The starting design is a nanobody modelled against a YCII-related domain-containing protein from Agaricomycetes.

Target: MSAASTADCAPKKHLFMVYAPDKTEEGTLARRLAVREQHLAASKPRHESGLTRVGGMFTTPEGVTSPDAPKHMLGSLMIYEAESIEQVKEIIENDIYYTSGVWDPARMVIAPFFTGHPI

Starting nanobody: QVQLQESGGGLVQAGGSLRLSCAAAGRTSSIWLIGWFRQAPGKEREFVGTMYWGDGRTYYADSVKGRFIISRDNAKNTVYLQMNSLKPEDTAVYYCAAEVITGGTPSGYDYWGQGTQVTVSS

Modelled complex:
Amino acid sequence: MSAASTADCAPKKHLFMVYAPDKTEEGTLARRLAVREQHLAASKPRHESGLTRVGGMFTTPEGVTSPDAPKHMLGSLMIYEAESIEQVKEIIENDIYYTSGVWDPARMVIAPFFTGHPI
Amino acid sequence: QVQLQESGGGLVQAGGSLRLSCAAAGRTSSIWLIGWFRQAPGKEREFVGTMYWGDGRTYYADSVKGRFIISRDNAKNTVYLQMNSLKPEDTAVYYCAAEVITGGTPSGYDYWGQGTQVTVSS
């Protein structure tokens, strides 16, 4: 109904960061690995469209001590370019890592993100 | 580039054992994960287990844990899947797959073998 919708055709988008640590319970890494292919396949269209500006895993520090150092996965980090935080929350809550119990909702952080440099 | 070739599939009776091999060639130093997947007719491809290339740690799907063992022969760049206590539901084409270290976002397993058939008869 708003006449402003025709004058502001381009949707406003914002950056949001998601810090999504994995649960620390035994068996969590095996569960992450078991559903990882499905997670990555579902994430790929969002990377390709630019909705996911940054997406990856984070690891223990020894993961960068040599090229073949083991990458012990501790969780996920994403930066989304989305219209609202509610859109980001919906993406996260429907992710197989969330629904299968890989990510820890109690430690998760979803917040607007402002950077001094383009990403 | 990494090239993977599975071998060792065949027909085995329930309760039996079989060992699959996955020979890796090419730039194998770039591999960080090597894993086994399987696909039964009419079903989606299913994770079986994986090994961290650098330290040899292994992780398994619940359906095979305690029965299947992934191991590696570093001298031959070969990974094995030892399958014990086989059941008819283990019947599938088994694939090995490798993910390589690249800059940027992990994209999943980059290289796949052509598969080897395992048939478990009751």

Numbering is sequential along each chain, not by an antibody scheme. All structures and binding effects here are computed estimates that only experiments could confirm.

The binder's Phe47, Thr50 and Tyr59 cover a helical patch of the target formed by Leu29, Ala30, Leu33 and Ala34. Nearby, its Glu99 forms a salt bridge with target Arg36, and its Trp112 rests on Glu37. Binder Trp32, Tyr52, Asp55, Arg57 and Ile101 meet the target loop from Pro70 to Met73, while Trp32 and Pro106 touch Met57 on a strand. Each design is compared with the incumbent, the best so far.

The first edit is L33Q in CDR1, where the binder's leucine only grazes the target's own Leu33 and Arg36. The variant is predicted to bind far worse and is dropped. It has no reliable docked pose. Such light contact doesn't explain the loss, but the leucine may support the shape of the binding surface.

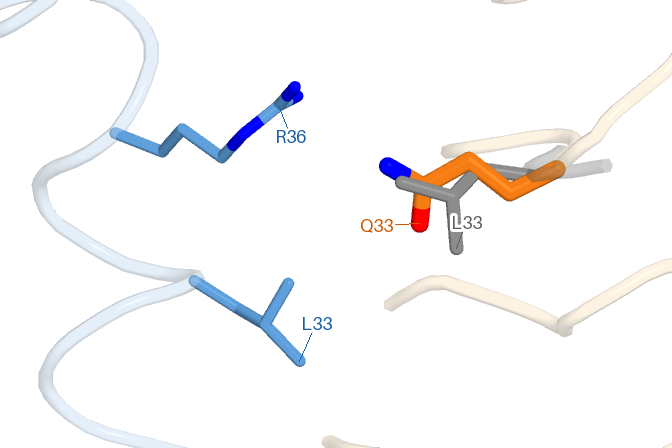
L33Q beside target Leu33 and Arg36, with the old side chain gray, the new one orange and target residues blue. Each close-up shows one of several predicted models, with close polar atoms joined by dashes; some don't hold up in repeat predictions, and the text doesn't count them.

Y52H changes a CDR2 tyrosine that lies against target Pro70, Lys71 and His72 and hydrogen-bonds to the Lys71 backbone. This is likely a poorer binder than the incumbent. Histidine only brushes Lys71 and His72, and is probably too short to make the backbone bond.

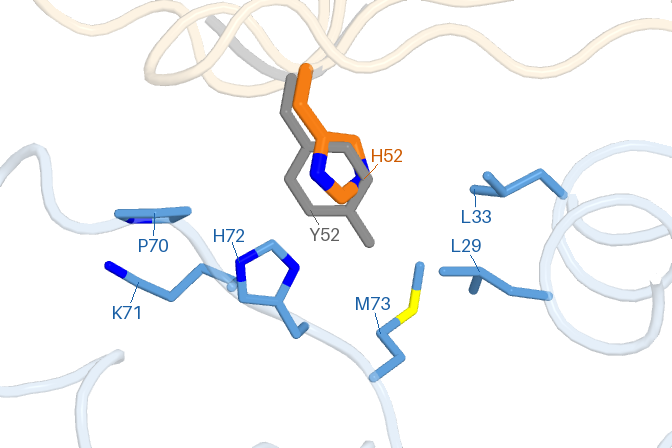
Y52H with target Leu29, Leu33 and Pro70 through Met73.

Y59N replaces the CDR2 ring covering target Leu29, Ala30 and Leu33. Under this edit, predicted binding is worse. Asparagine touches the same residues, so the difference may be that a small polar amide covers a nonpolar patch less well.

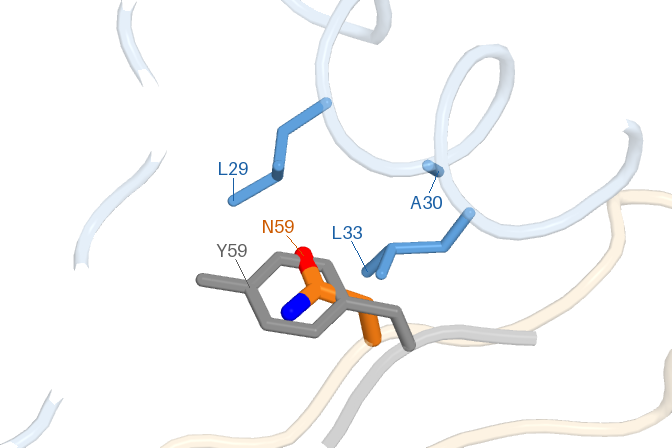
Y59N with target Leu29, Ala30 and Leu33.

Y52R+R57H changes both the tyrosine bonded to the target's Lys71 backbone and the arginine resting on His72. Computed affinity is lower than the incumbent's. Arg52 touches Lys71 and His72 but hydrogen-bonds to His72 instead, and His57 makes no lasting contact. Either edit could be responsible.

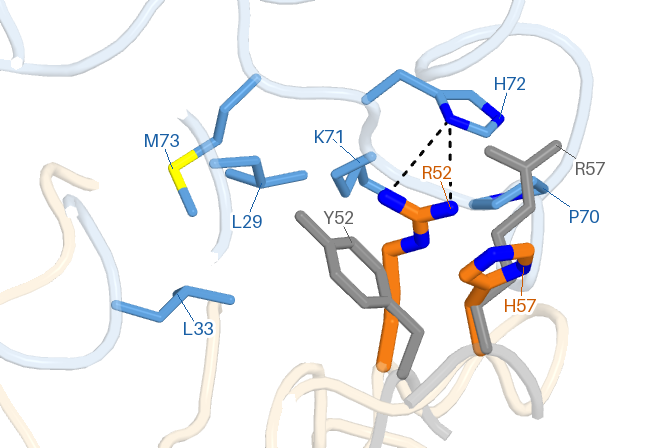
Y52R+R57H with target Leu29, Leu33 and Pro70 through Met73.

L33I swaps the binder leucine near target Leu33 and Arg36 for its isomer. The variant is dropped, with far worse predicted binding. Again no dependable pose emerges. Isoleucine is similarly hydrophobic but branches closer to the backbone, which suggests that shape matters here.

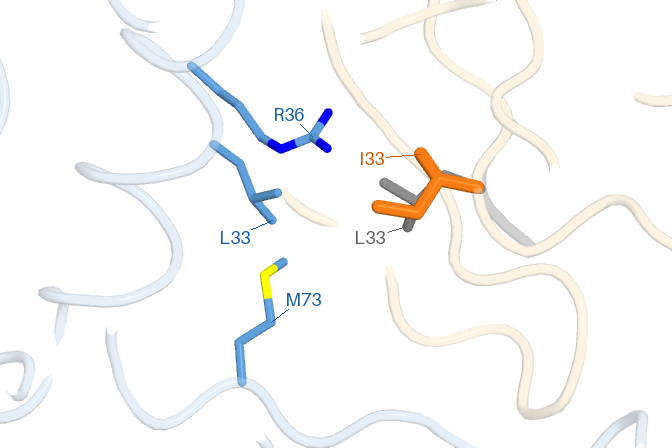
L33I with target Leu33, Arg36 and Met73.

R57K alters the CDR2 arginine lying against target His72. This is likely a better binder and becomes the incumbent. Lysine keeps both the charge and the His72 contact, so the contacts offer no clear explanation, though its slimmer tip may fit more easily.

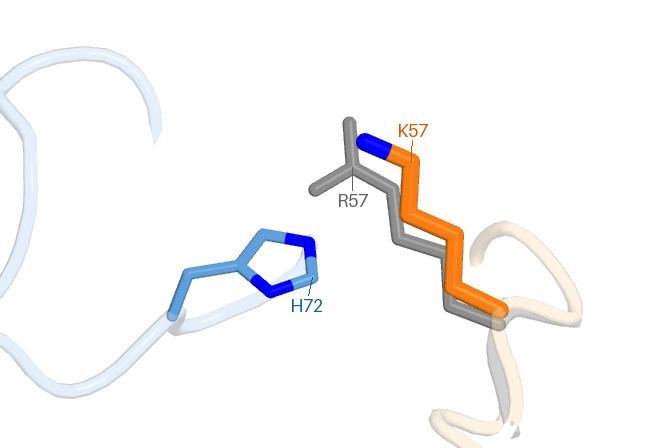
R57K with target His72.

T105H edits a CDR3 threonine that just reaches target Gly55. Predicted binding is essentially unaffected, and the incumbent stays. Histidine finds no steady partner, so the original contact probably contributes little.

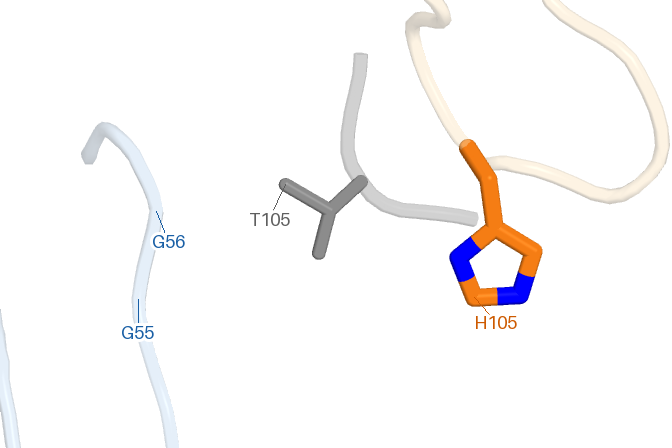
T105H with target Gly55 and Gly56.

Y52L+E99M replaces the tyrosine bonded to the target's Lys71 backbone and the CDR3 glutamate paired with Arg36. Computed affinity is far lower. The variant has no trustworthy pose. Neither new side chain can reproduce those polar interactions, a plausible cause, but their shares can't be separated.

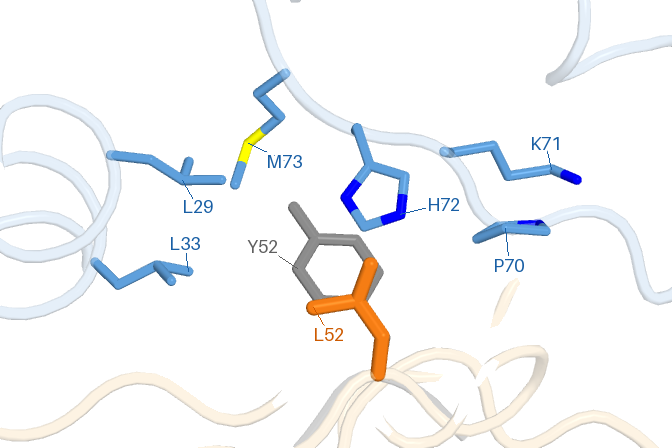
Y52L, with the variant laid onto the earlier design's pose, beside target Leu29, Leu33 and Pro70 through Met73.

P106F changes the CDR3 proline that touches target Met57. The variant is predicted to bind better and is kept, so the incumbent now carries R57K+P106F. Phenylalanine retains Met57 and also reaches Leu40 and Gly56. Its larger ring probably covers nonpolar surface between helix and strand that proline leaves open.

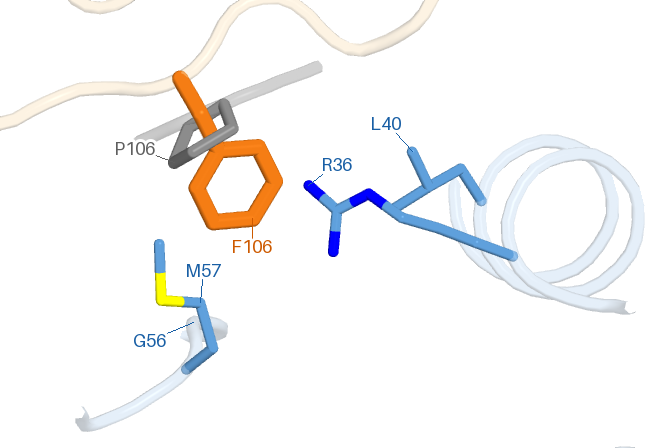
P106F with target Arg36, Leu40, Gly56 and Met57.

Y52E+G54S edits the tyrosine on target Lys71 and His72, along with a CDR2 glycine that skims Asp68. This is likely on par with the incumbent, which stays. Glu52 keeps the Lys71 backbone bond and touches Pro70, while Ser54 brushes Asp68, Ala69 and Pro70. The binder's Trp32 gains contact with Arg36, but its Asp55 loses Pro70 and a hydrogen bond to His72. These changes may roughly cancel.

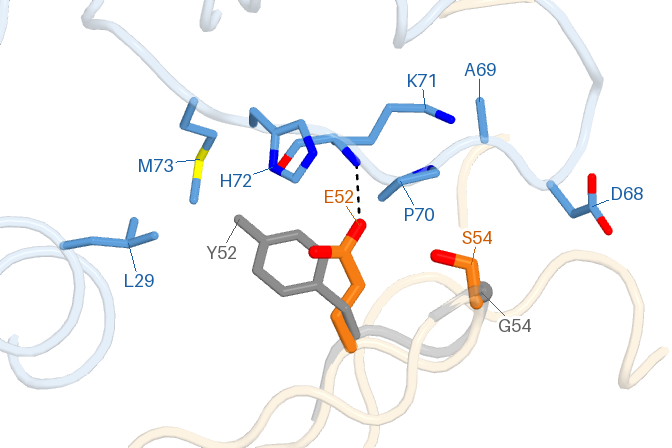
Y52E+G54S with target Leu29 and Asp68 through Met73.

Y52Q changes the same tyrosine alone, with its backbone bond to target Lys71 and its contact with His72. Predicted binding is about the same, so the edit isn't carried forward. Glutamine preserves the bond and lies against Pro70 and Lys71. Elsewhere, binder Leu33 settles against target Leu33, while binder Asp55 and Trp112 lose their links to His72 and Glu37, respectively. The backbone bond appears to matter more than the aromatic ring.

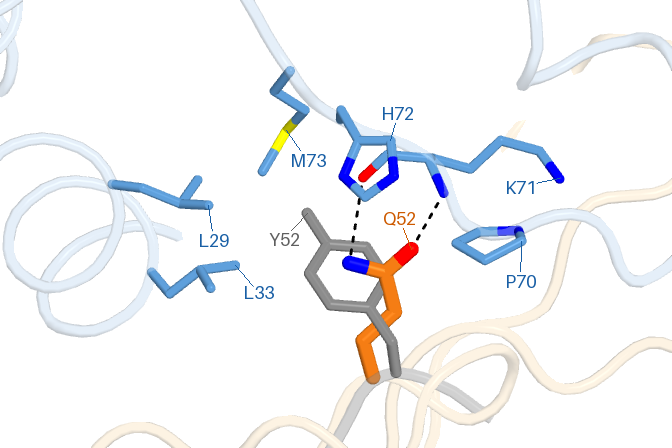
Y52Q with target Leu29, Leu33 and Pro70 through Met73.

E99D+G104N shortens the acid paired with target Arg36 and replaces a CDR3 glycine that has no steady contact. Computed affinity is higher, and both edits join the incumbent. Asp99 keeps the salt bridge, and Asn104 stays clear of the target. Binder Trp32 now rests on Arg36, and binder Leu33 on target Leu33. The shorter acid may draw the surfaces together, or asparagine may steady the loop, but neither edit is tested alone.

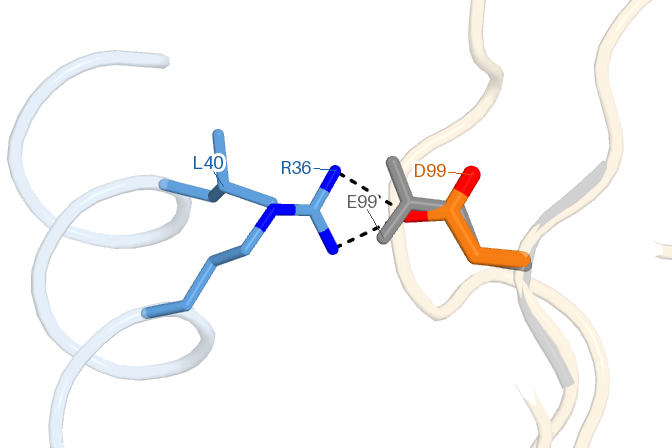
E99D with target Arg36 and Leu40.

L33F+D99E enlarges the binder leucine now resting on target Leu33 and lengthens the acid paired with Arg36 again. The variant is predicted to bind worse and is dropped. Phe33 reaches Leu33 and Met73, and the salt bridge survives. However, binder Trp32 loses Arg36, and Phe106 loses Leu40 and Met57. Extra bulk at either edited position may push these neighbors away.

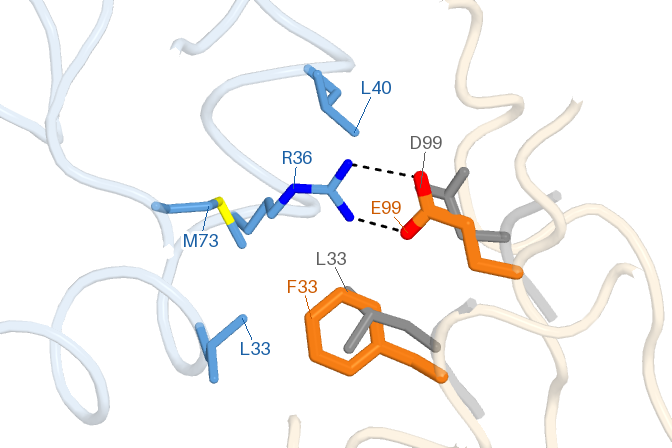
L33F+D99E with target Leu33, Arg36, Leu40 and Met73.

S29R changes a CDR1 serine in glancing contact with target Asp68. It likely binds about as well as the incumbent, which stays. Despite its opposite charge, arginine makes no lasting contact with Asp68, and it may simply point into solvent.

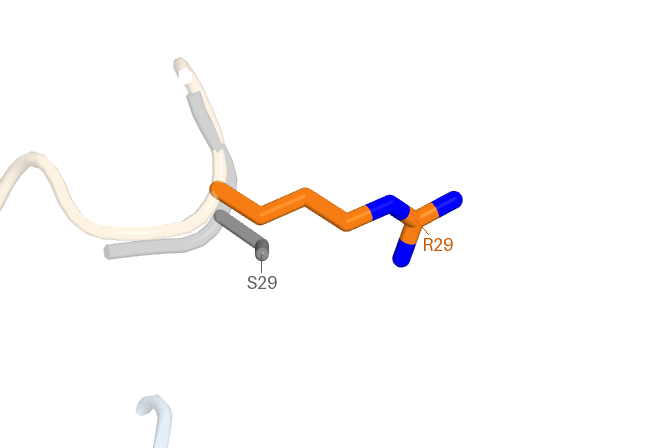
S29R, with no target residue close enough to be drawn.

D99L replaces the aspartate paired with target Arg36 with a nonpolar side chain of similar size. Predicted binding is far worse. Leucine touches Arg36 but cannot form a salt bridge. The binder's Trp32 takes over the Lys71 backbone bond from Tyr52 and loses Arg36, its Phe37 leaves Glu37, and its Phe47 and Tyr52 pick up Ala30 and Leu29, respectively. The charge pair probably holds the interface in register, which also fits the Y52L+E99M result.

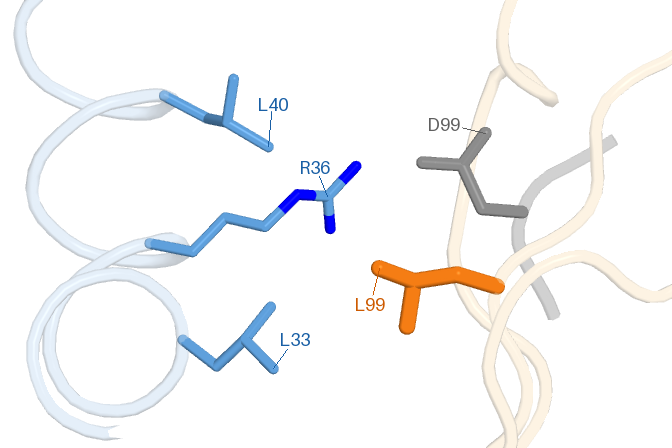
D99L with target Leu33, Arg36 and Leu40.

Y109K replaces a CDR3 tyrosine lying against target Glu37. Computed affinity is lower, so the incumbent stands. Lysine forms no salt bridge or other steady contact. Binder Phe37 loses Glu37 and Trp32 loses Arg36, although Tyr52 gains Leu29 and a bond to the Met73 backbone. The ring probably supports local packing in a way a flexible lysine cannot.

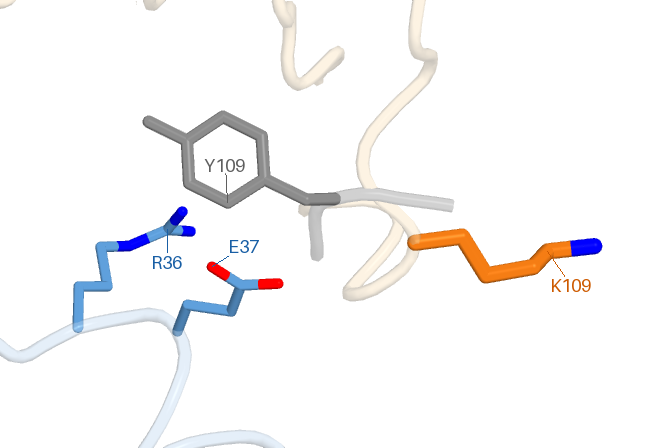
Y109K with target Arg36 and Glu37.

The best design overall is R57K+E99D+G104N+P106F, predicted to bind far better than the start and modelled with a confident interface.

Final nanobody: QVQLQESGGGLVQAGGSLRLSCAAAGRTSSIWLIGWFRQAPGKEREFVGTMYWGDGKTYYADSVKGRFIISRDNAKNTVYLQMNSLKPEDTAVYYCAADVITGNTFSGYDYWGQGTQVTVSS

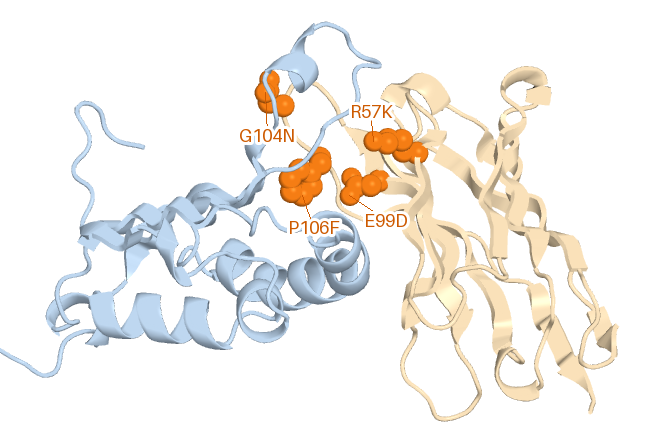
The final complex, with the target pale blue, the binder pale orange and side chains that differ from the start as orange spheres.

Against this target, the predictions favor an acid at binder position 99 to pair with Arg36, with aspartate in the best design. They favor nonpolar cover around it, from Phe106 over the target's Leu40, Gly56 and Met57, and from Tyr59, Phe47 and Thr50 over its Leu29-to-Ala34 patch. In the final model, binder Trp32 spans Arg36, Met57, Lys71 and Met73, while Tyr109, Phe37 and a salt bridge from Arg45 engage target Glu37.

On the target loop, the predictions favor a side chain at binder position 52 that can hydrogen-bond to the Lys71 backbone, as tyrosine and glutamine do, and as glutamate does alongside G54S. Lysine is preferred to arginine at 57, though it makes no steady contact in the final model. The computed results argue against removing the charge at 99, replacing binder Leu33 even with isoleucine, or trading the rings at 59 and 109 for asparagine and lysine. The edits tried at peripheral positions 29 and 105 make little predicted difference.